Biochemist: The surface our nanobody covers is a helical face of a DUF1311 domain-containing protein from Bacteroidota, where acidic side chains lie beside a small hydrophobic patch.

The target sequence is: MKKNLLTVLLLLLSVGITQAQTREKAQTQDAETKEAINAFKTVDAELNAVFSKILTQYKSDTEFIKNVKEAQELWLKFRAAEVKAKFPDRTPGTYASGHTICVNDYLTELTVSRIVTLKIWLNGTYEGDICSGSVKIN

The starting nanobody, numbered sequentially rather than by an antibody scheme, is: EVQLQASGGGLVQPGGSLRLSCAASGINIFFYALSWYRQAPGKQREVVATIKDEDNIKYQDSVEGRFTISRDMAKNTVYLQMNSLKPEDTAVYFCNAQWLYRPSAQYWGQGTQVTVSS

How do they meet?

Structural biologist: All the structures and binding outcomes here come from computation, with nothing measured. In the binder's CDR1, F30 rests on target V116, and F31 on E109 and V112. In CDR3, W99 lies against target D105, T108 and E109, and Y101 against T108 and V112. Binder R102 forms salt bridges with target E32, E35 and D105, while P103 and S104 also meet E35.

Biochemist: Take Y to N at position 32, E to V at position 54 and Y to G at position 101. Do they damage binding?

Structural biologist: They do; predicted binding suffers badly, and no reliable pose emerges. Binder Y32 only grazes target E109, and E54 in CDR2 has no steady partner. Glycine removes the ring covering target T108 and V112, a plausible cause, though the three mutations cannot be separated.

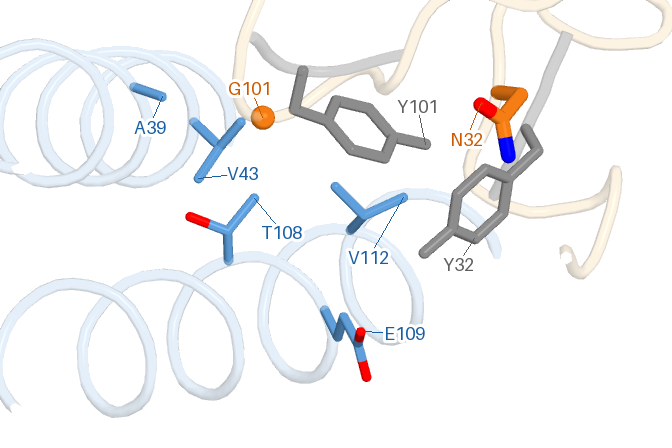
Binder Y to G at position 101 and Y to N at position 32, with old side chains gray, new ones orange, and target residues including T108, E109 and V112 blue. The close-ups each come from a single predicted structure, whose polar contacts are dashed; some don't hold up in repeat predictions, and the text doesn't count them.

Biochemist: Is a variant with F to L at position 31, R to H at position 102 and S to D at position 104 worth pursuing?

Structural biologist: No, it is predicted to bind far worse and cannot be placed with confidence. Mostly neutral histidine is a poor substitute in arginine's salt bridges, and aspartate puts negative charge where serine hydrogen-bonds to target E35. Either could hurt, as could losing the ring at binder position 31.

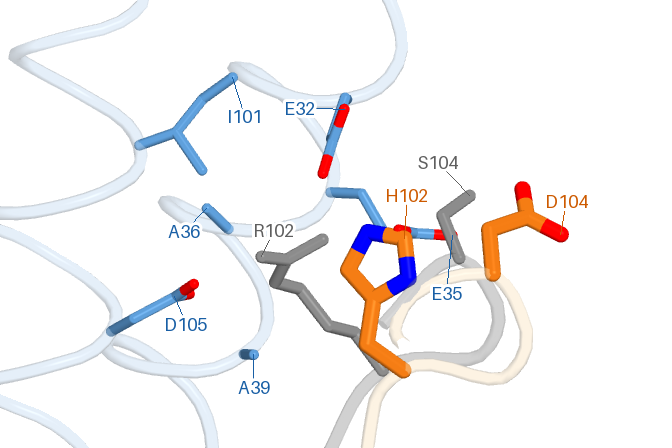
R to H at position 102 and S to D at position 104, overlaid on the baseline pose near target E32, E35 and D105.

Biochemist: What is the net effect of K to R at position 52?

Structural biologist: No net effect is predicted. Neither side chain at this CDR2 position makes a lasting contact with the target, so the starting design remains the baseline.

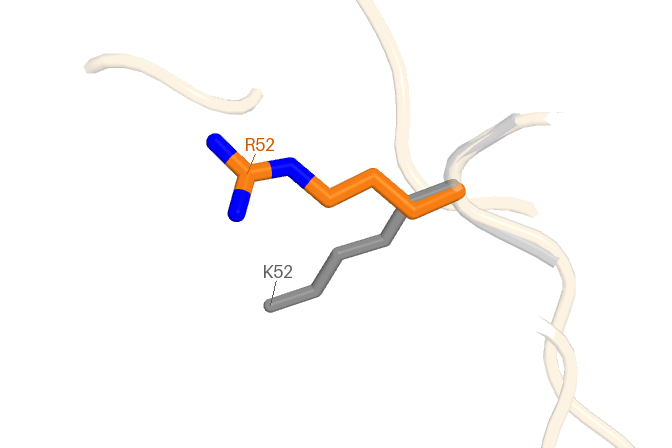
K to R at position 52, with no target residue near enough to show.

Biochemist: What does R to Q at position 102 do to the interaction?

Structural biologist: It greatly loosens the modelled interaction, leaving no dependable pose. Glutamine can donate hydrogen bonds but has no positive charge to offer target E32, E35 and D105. This single mutation suggests that the arginine is an anchor.

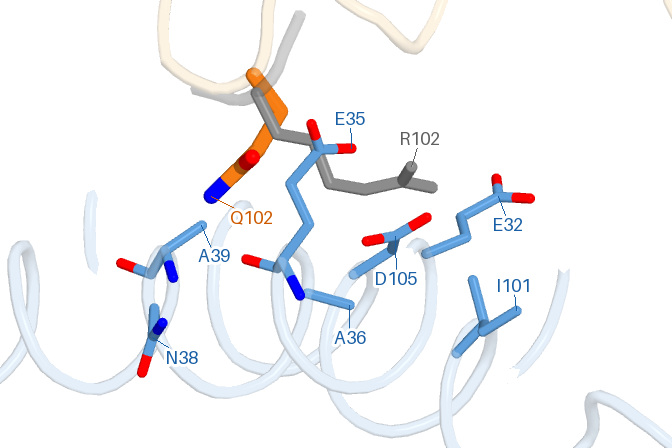
R to Q at position 102, overlaid on the baseline pose beside target E32, E35 and D105.

Biochemist: Assess whether F to W at position 30 damages binding.

Structural biologist: It does; predicted binding suffers. Phenylalanine sits on target V116, and the larger indole may not fit there, although the variant's placement is too uncertain to show a clash.

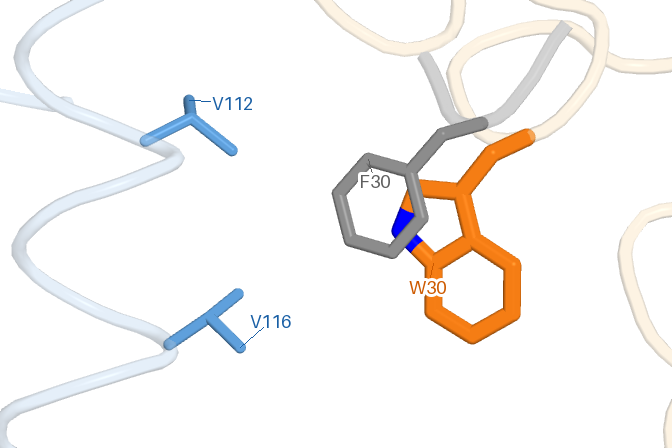
F to W at position 30, with target V112 and V116.

Biochemist: Is R to D at position 102 worth pursuing?

Structural biologist: No, computed binding is far worse, with no convincing pose. A short, negative side chain replaces a long, positive one beside the target's carboxylates, probably turning attraction into repulsion.

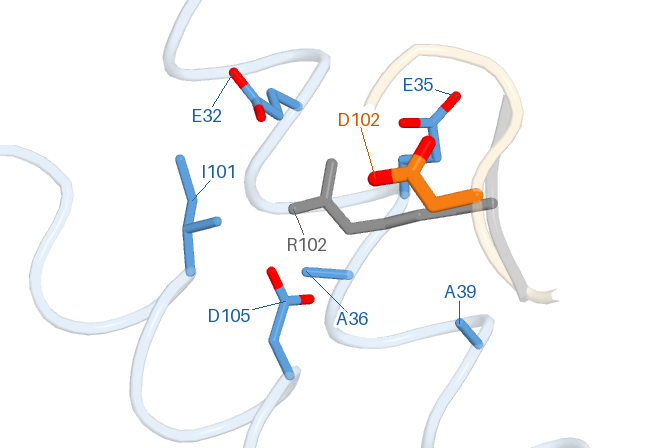
R to D at position 102, superimposed on the baseline pose near target E32, E35 and D105.

Biochemist: What is the net effect of P to R at position 103?

Structural biologist: Essentially none in the prediction, so the baseline stands. Proline's packing against target E35 gives way to a backbone hydrogen bond, while binder R102 loses its salt bridge to that glutamate. The new arginine forms no salt bridge of its own, despite the acidic surroundings.

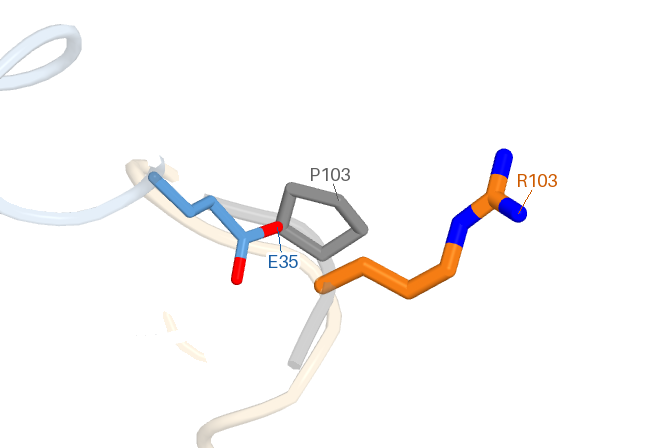
P to R at position 103, beside target E35.

Biochemist: Say what Y to V at position 32 does to the interaction.

Structural biologist: It loosens the predicted interaction, and the pose becomes uncertain. Binder Y32 only brushes target E109, so the contacts do not explain the loss. Perhaps the ring supports the binding loops.

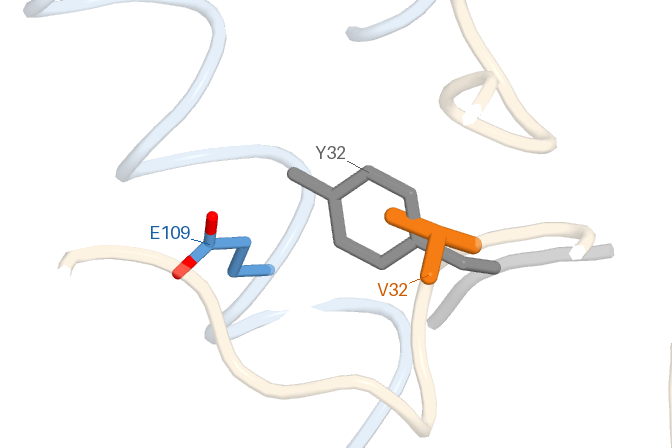
Y to V at position 32, near target E109.

Biochemist: Does A to K at position 105 damage binding?

Structural biologist: It doesn't; predicted binding improves, and this becomes the baseline. The CDR3 alanine has no steady partner, whereas lysine reaches target D105 in a salt bridge, the likely source of the gain. Binder R102 also picks up packing against target A39, while S104 loses its packing against target E32.

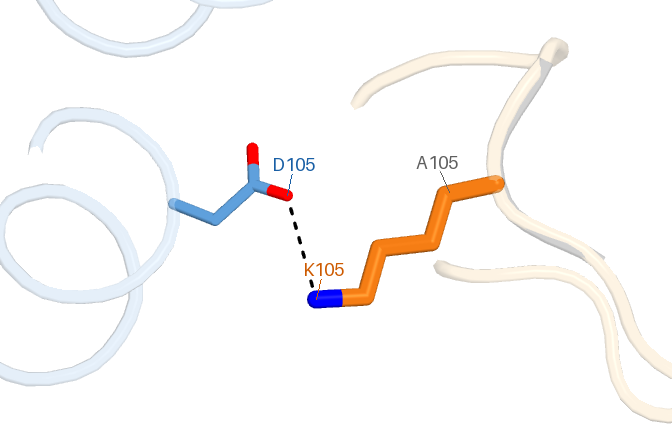
A to K at binder position 105, with target D105.

Biochemist: On that baseline, is F to Y at position 31 worth pursuing?

Structural biologist: Not for binding here; the prediction is about unchanged, and phenylalanine stays. The pose shifts, with tyrosine touching target V112 but no longer E109, and its hydroxyl finding no partner. Binder F30 leaves target V116, and W99 loses its hydrogen bond to target E109.

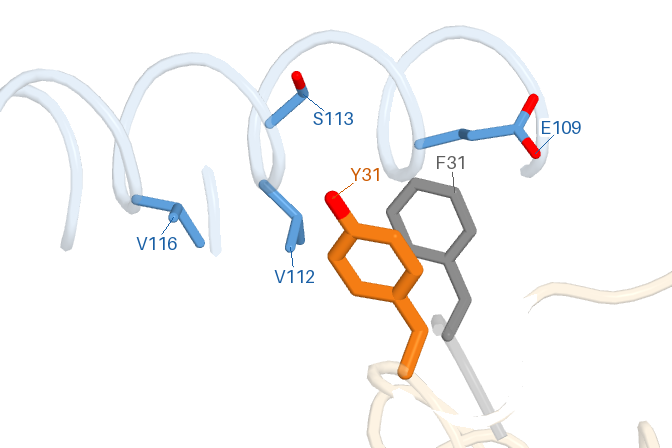
F to Y at position 31, with target E109, V112, S113 and V116.

Biochemist: With binder K105 in place, what is the net effect of K to R at position 52?

Structural biologist: Again, none is predicted. Both side chains still lack a stable target contact, so the mutation is not kept.

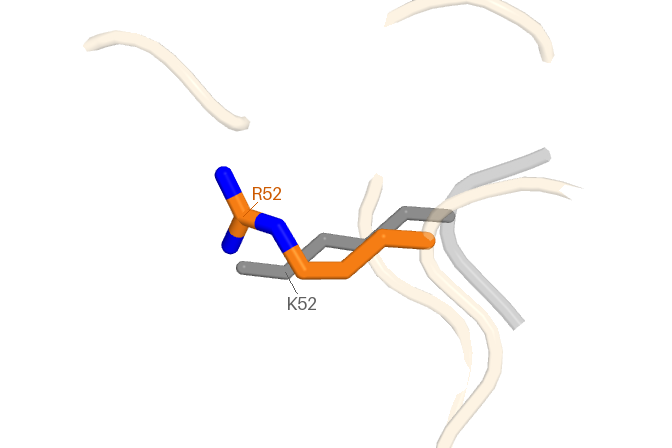
K to R at position 52, with no target residue within drawing range.

Biochemist: What do Y to H at position 32, R to H at position 102 and S to Y at position 104 do together?

Structural biologist: They sharply loosen the computed interaction, and no trustworthy pose remains. The variant gives up arginine's reach to the target's acidic cluster and puts a bulky ring where serine hydrogen-bonds to target E35. The earlier single mutations make the arginine a strong suspect, but all three may contribute.

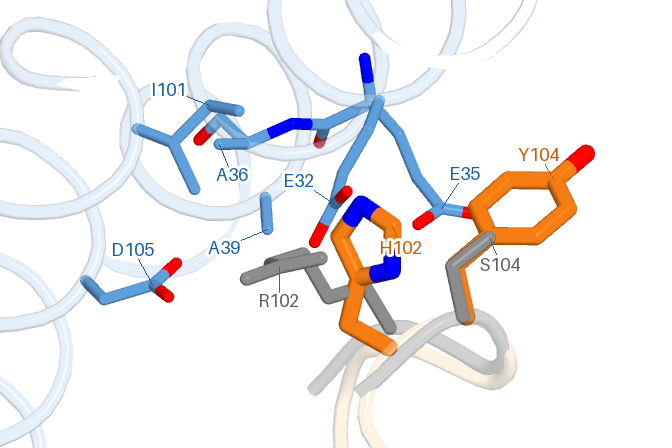
R to H at position 102 and S to Y at position 104, overlaid on the baseline pose near target E32, E35 and D105.

Biochemist: Assess whether F to D at position 30, F to H at position 31 and Y to I at position 101 damage binding.

Structural biologist: They do; predicted binding suffers severely, with no clear placement. The original rings cover target V112, V116 and their neighbours. Making two of these side chains more polar and shrinking the third probably suits that hydrophobic patch poorly, though no mutation is isolated.

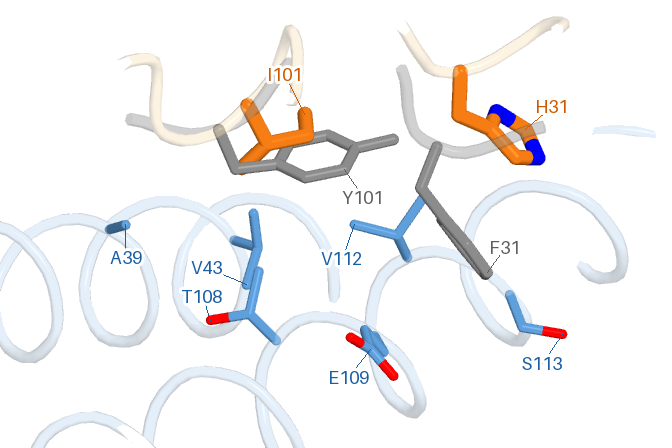
Y to I at position 101 and F to H at position 31, near target T108, E109 and V112.

Biochemist: Is S to T at position 104 worth pursuing?

Structural biologist: Not for binding, which is expected to stay level, so serine remains. Threonine keeps a hydrogen bond to target E35 and adds packing there, but the backbone hydrogen bond goes. Binder R102 also loses its bridge to E35 and its contact with target A39, so gains and losses may cancel.

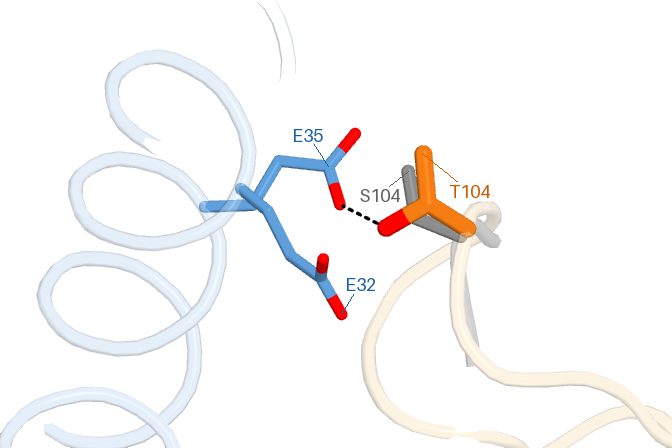
S to T at position 104, beside target E32 and E35.

Biochemist: What is the net effect of F to L at position 30, W to F at position 99 and P to Y at position 103?

Structural biologist: A net gain in predicted binding, and all three enter the baseline. Binder L30 only skims target V112, S113 and V116. F99 keeps tryptophan's packing without its hydrogen bond to target E109, and Y103 trades proline's packing for a backbone hydrogen bond to target E35.

The pose also shifts: binder Y101 moves from target T108 and V112 to A39 and T42, while binder L100 settles onto V112. That rearrangement may explain the gain, but no single mutation can take the credit.

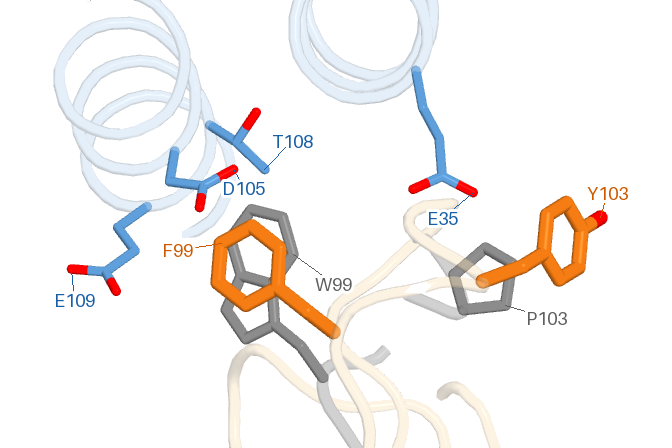
W to F at position 99 and P to Y at position 103, with target E35, D105, T108 and E109.

Biochemist: Say what F to Y at position 31 does on this baseline.

Structural biologist: It tightens the modelled interaction and is carried forward. The ring keeps its packing against target E109 and V112, and the tyrosine now hydrogen-bonds to S113. Binder L30 closes onto target V112, and binder D53 gains a salt bridge to target K119. The same mutation is neutral on the earlier baseline, so the shifted pose presumably brings a partner within the hydroxyl's reach.

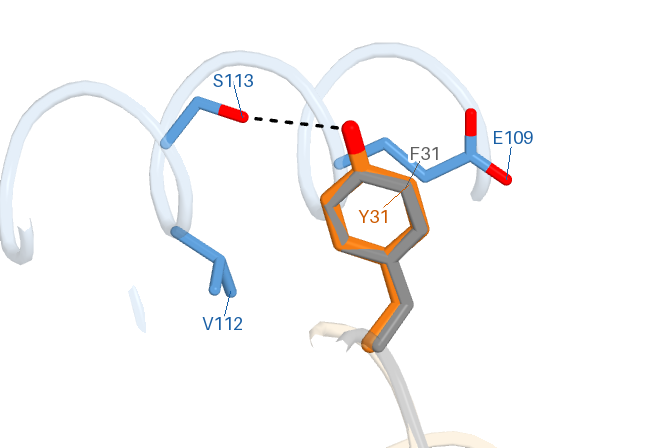
F to Y at position 31, with target E109, V112 and S113.

Biochemist: Does Y to L at position 31 damage binding?

Structural biologist: It does; predicted binding falls steeply. Leucine still touches target E109 and V112, but the hydrogen bond to S113 disappears. Binder D53 and D55 both lose salt bridges to target K119, L30 slips off target V112, and Y101 regains its old contacts with target T108 and V112. The tyrosine seems to help hold the wider arrangement together.

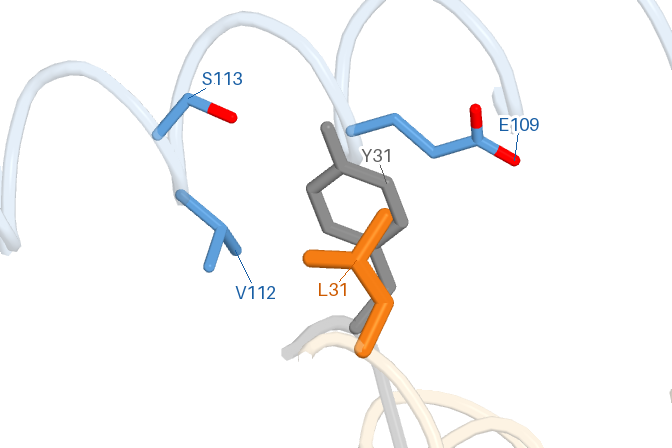
Y to L at position 31, with target E109, V112 and S113.

Biochemist: Is a variant with Y to F at position 31, K to H at position 52 and K to R at position 105 worth pursuing?

Structural biologist: No, it is predicted to bind worse. Binder F31 keeps the packing but lacks the hydrogen bond to target S113, H52 loses lysine's faint contact with target E46, and R105 still bridges to target D105. The missing hydroxyl is the likeliest cause, given the earlier comparison of tyrosine and phenylalanine in this pose, though the other mutations may matter.

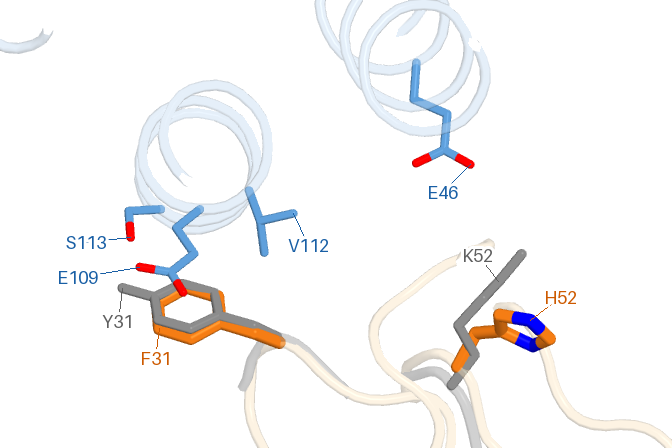
Y to F at position 31 and K to H at position 52, with target E46, E109, V112 and S113.

Biochemist: Which design is best overall?

Structural biologist: The current baseline, which has a confidently modelled interface and is predicted to bind far better than the start. It carries F to L at position 30, F to Y at position 31, W to F at position 99, P to Y at position 103 and A to K at position 105.

Its sequence is: EVQLQASGGGLVQPGGSLRLSCAASGINILYYALSWYRQAPGKQREVVATIKDEDNIKYQDSVEGRFTISRDMAKNTVYLQMNSLKPEDTAVYFCNAQFLYRYSKQYWGQGTQVTVSS

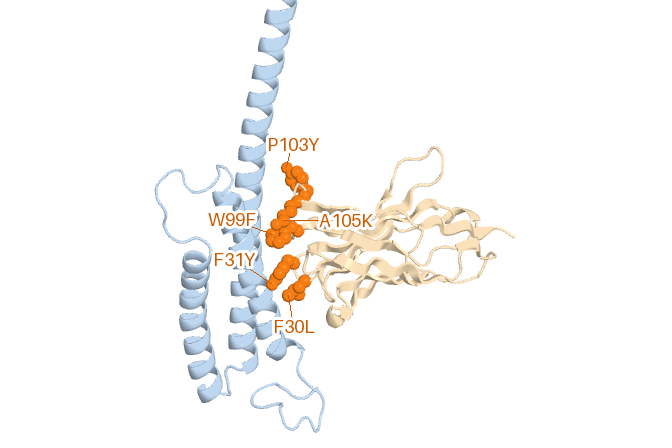
The whole final complex, with the target pale blue, the binder pale orange and side chains that differ from the start as orange spheres.

Biochemist: So what does this target want from a binder?

Structural biologist: The predictions favor positive charge placed where it reaches the acidic cluster: binder R102 against target E32, E35 and D105, and binder K105 against D105. A small hydroxyl side chain at binder position 104, serine or threonine, suits target E35.

Alongside, they favor aromatic and hydrophobic cover. Binder F99 lies over target D105, T108 and E109, while L30 and L100 cover the target's valine patch. Binder Y101 spans target A39, T42, V43 and E46, hydrogen-bonding to the last. Tyrosine is preferred at binder position 31 once it can reach target S113, and the acidic D53 and D55 of CDR2 pair with target K119.

They disfavor neutralizing or reversing the charge of binder R102, and also tryptophan at position 30, leucine at 31 and valine at 32. Extra positive charge without a partner brings no predicted gain, and a neutral mutation can deserve another look after the pose shifts.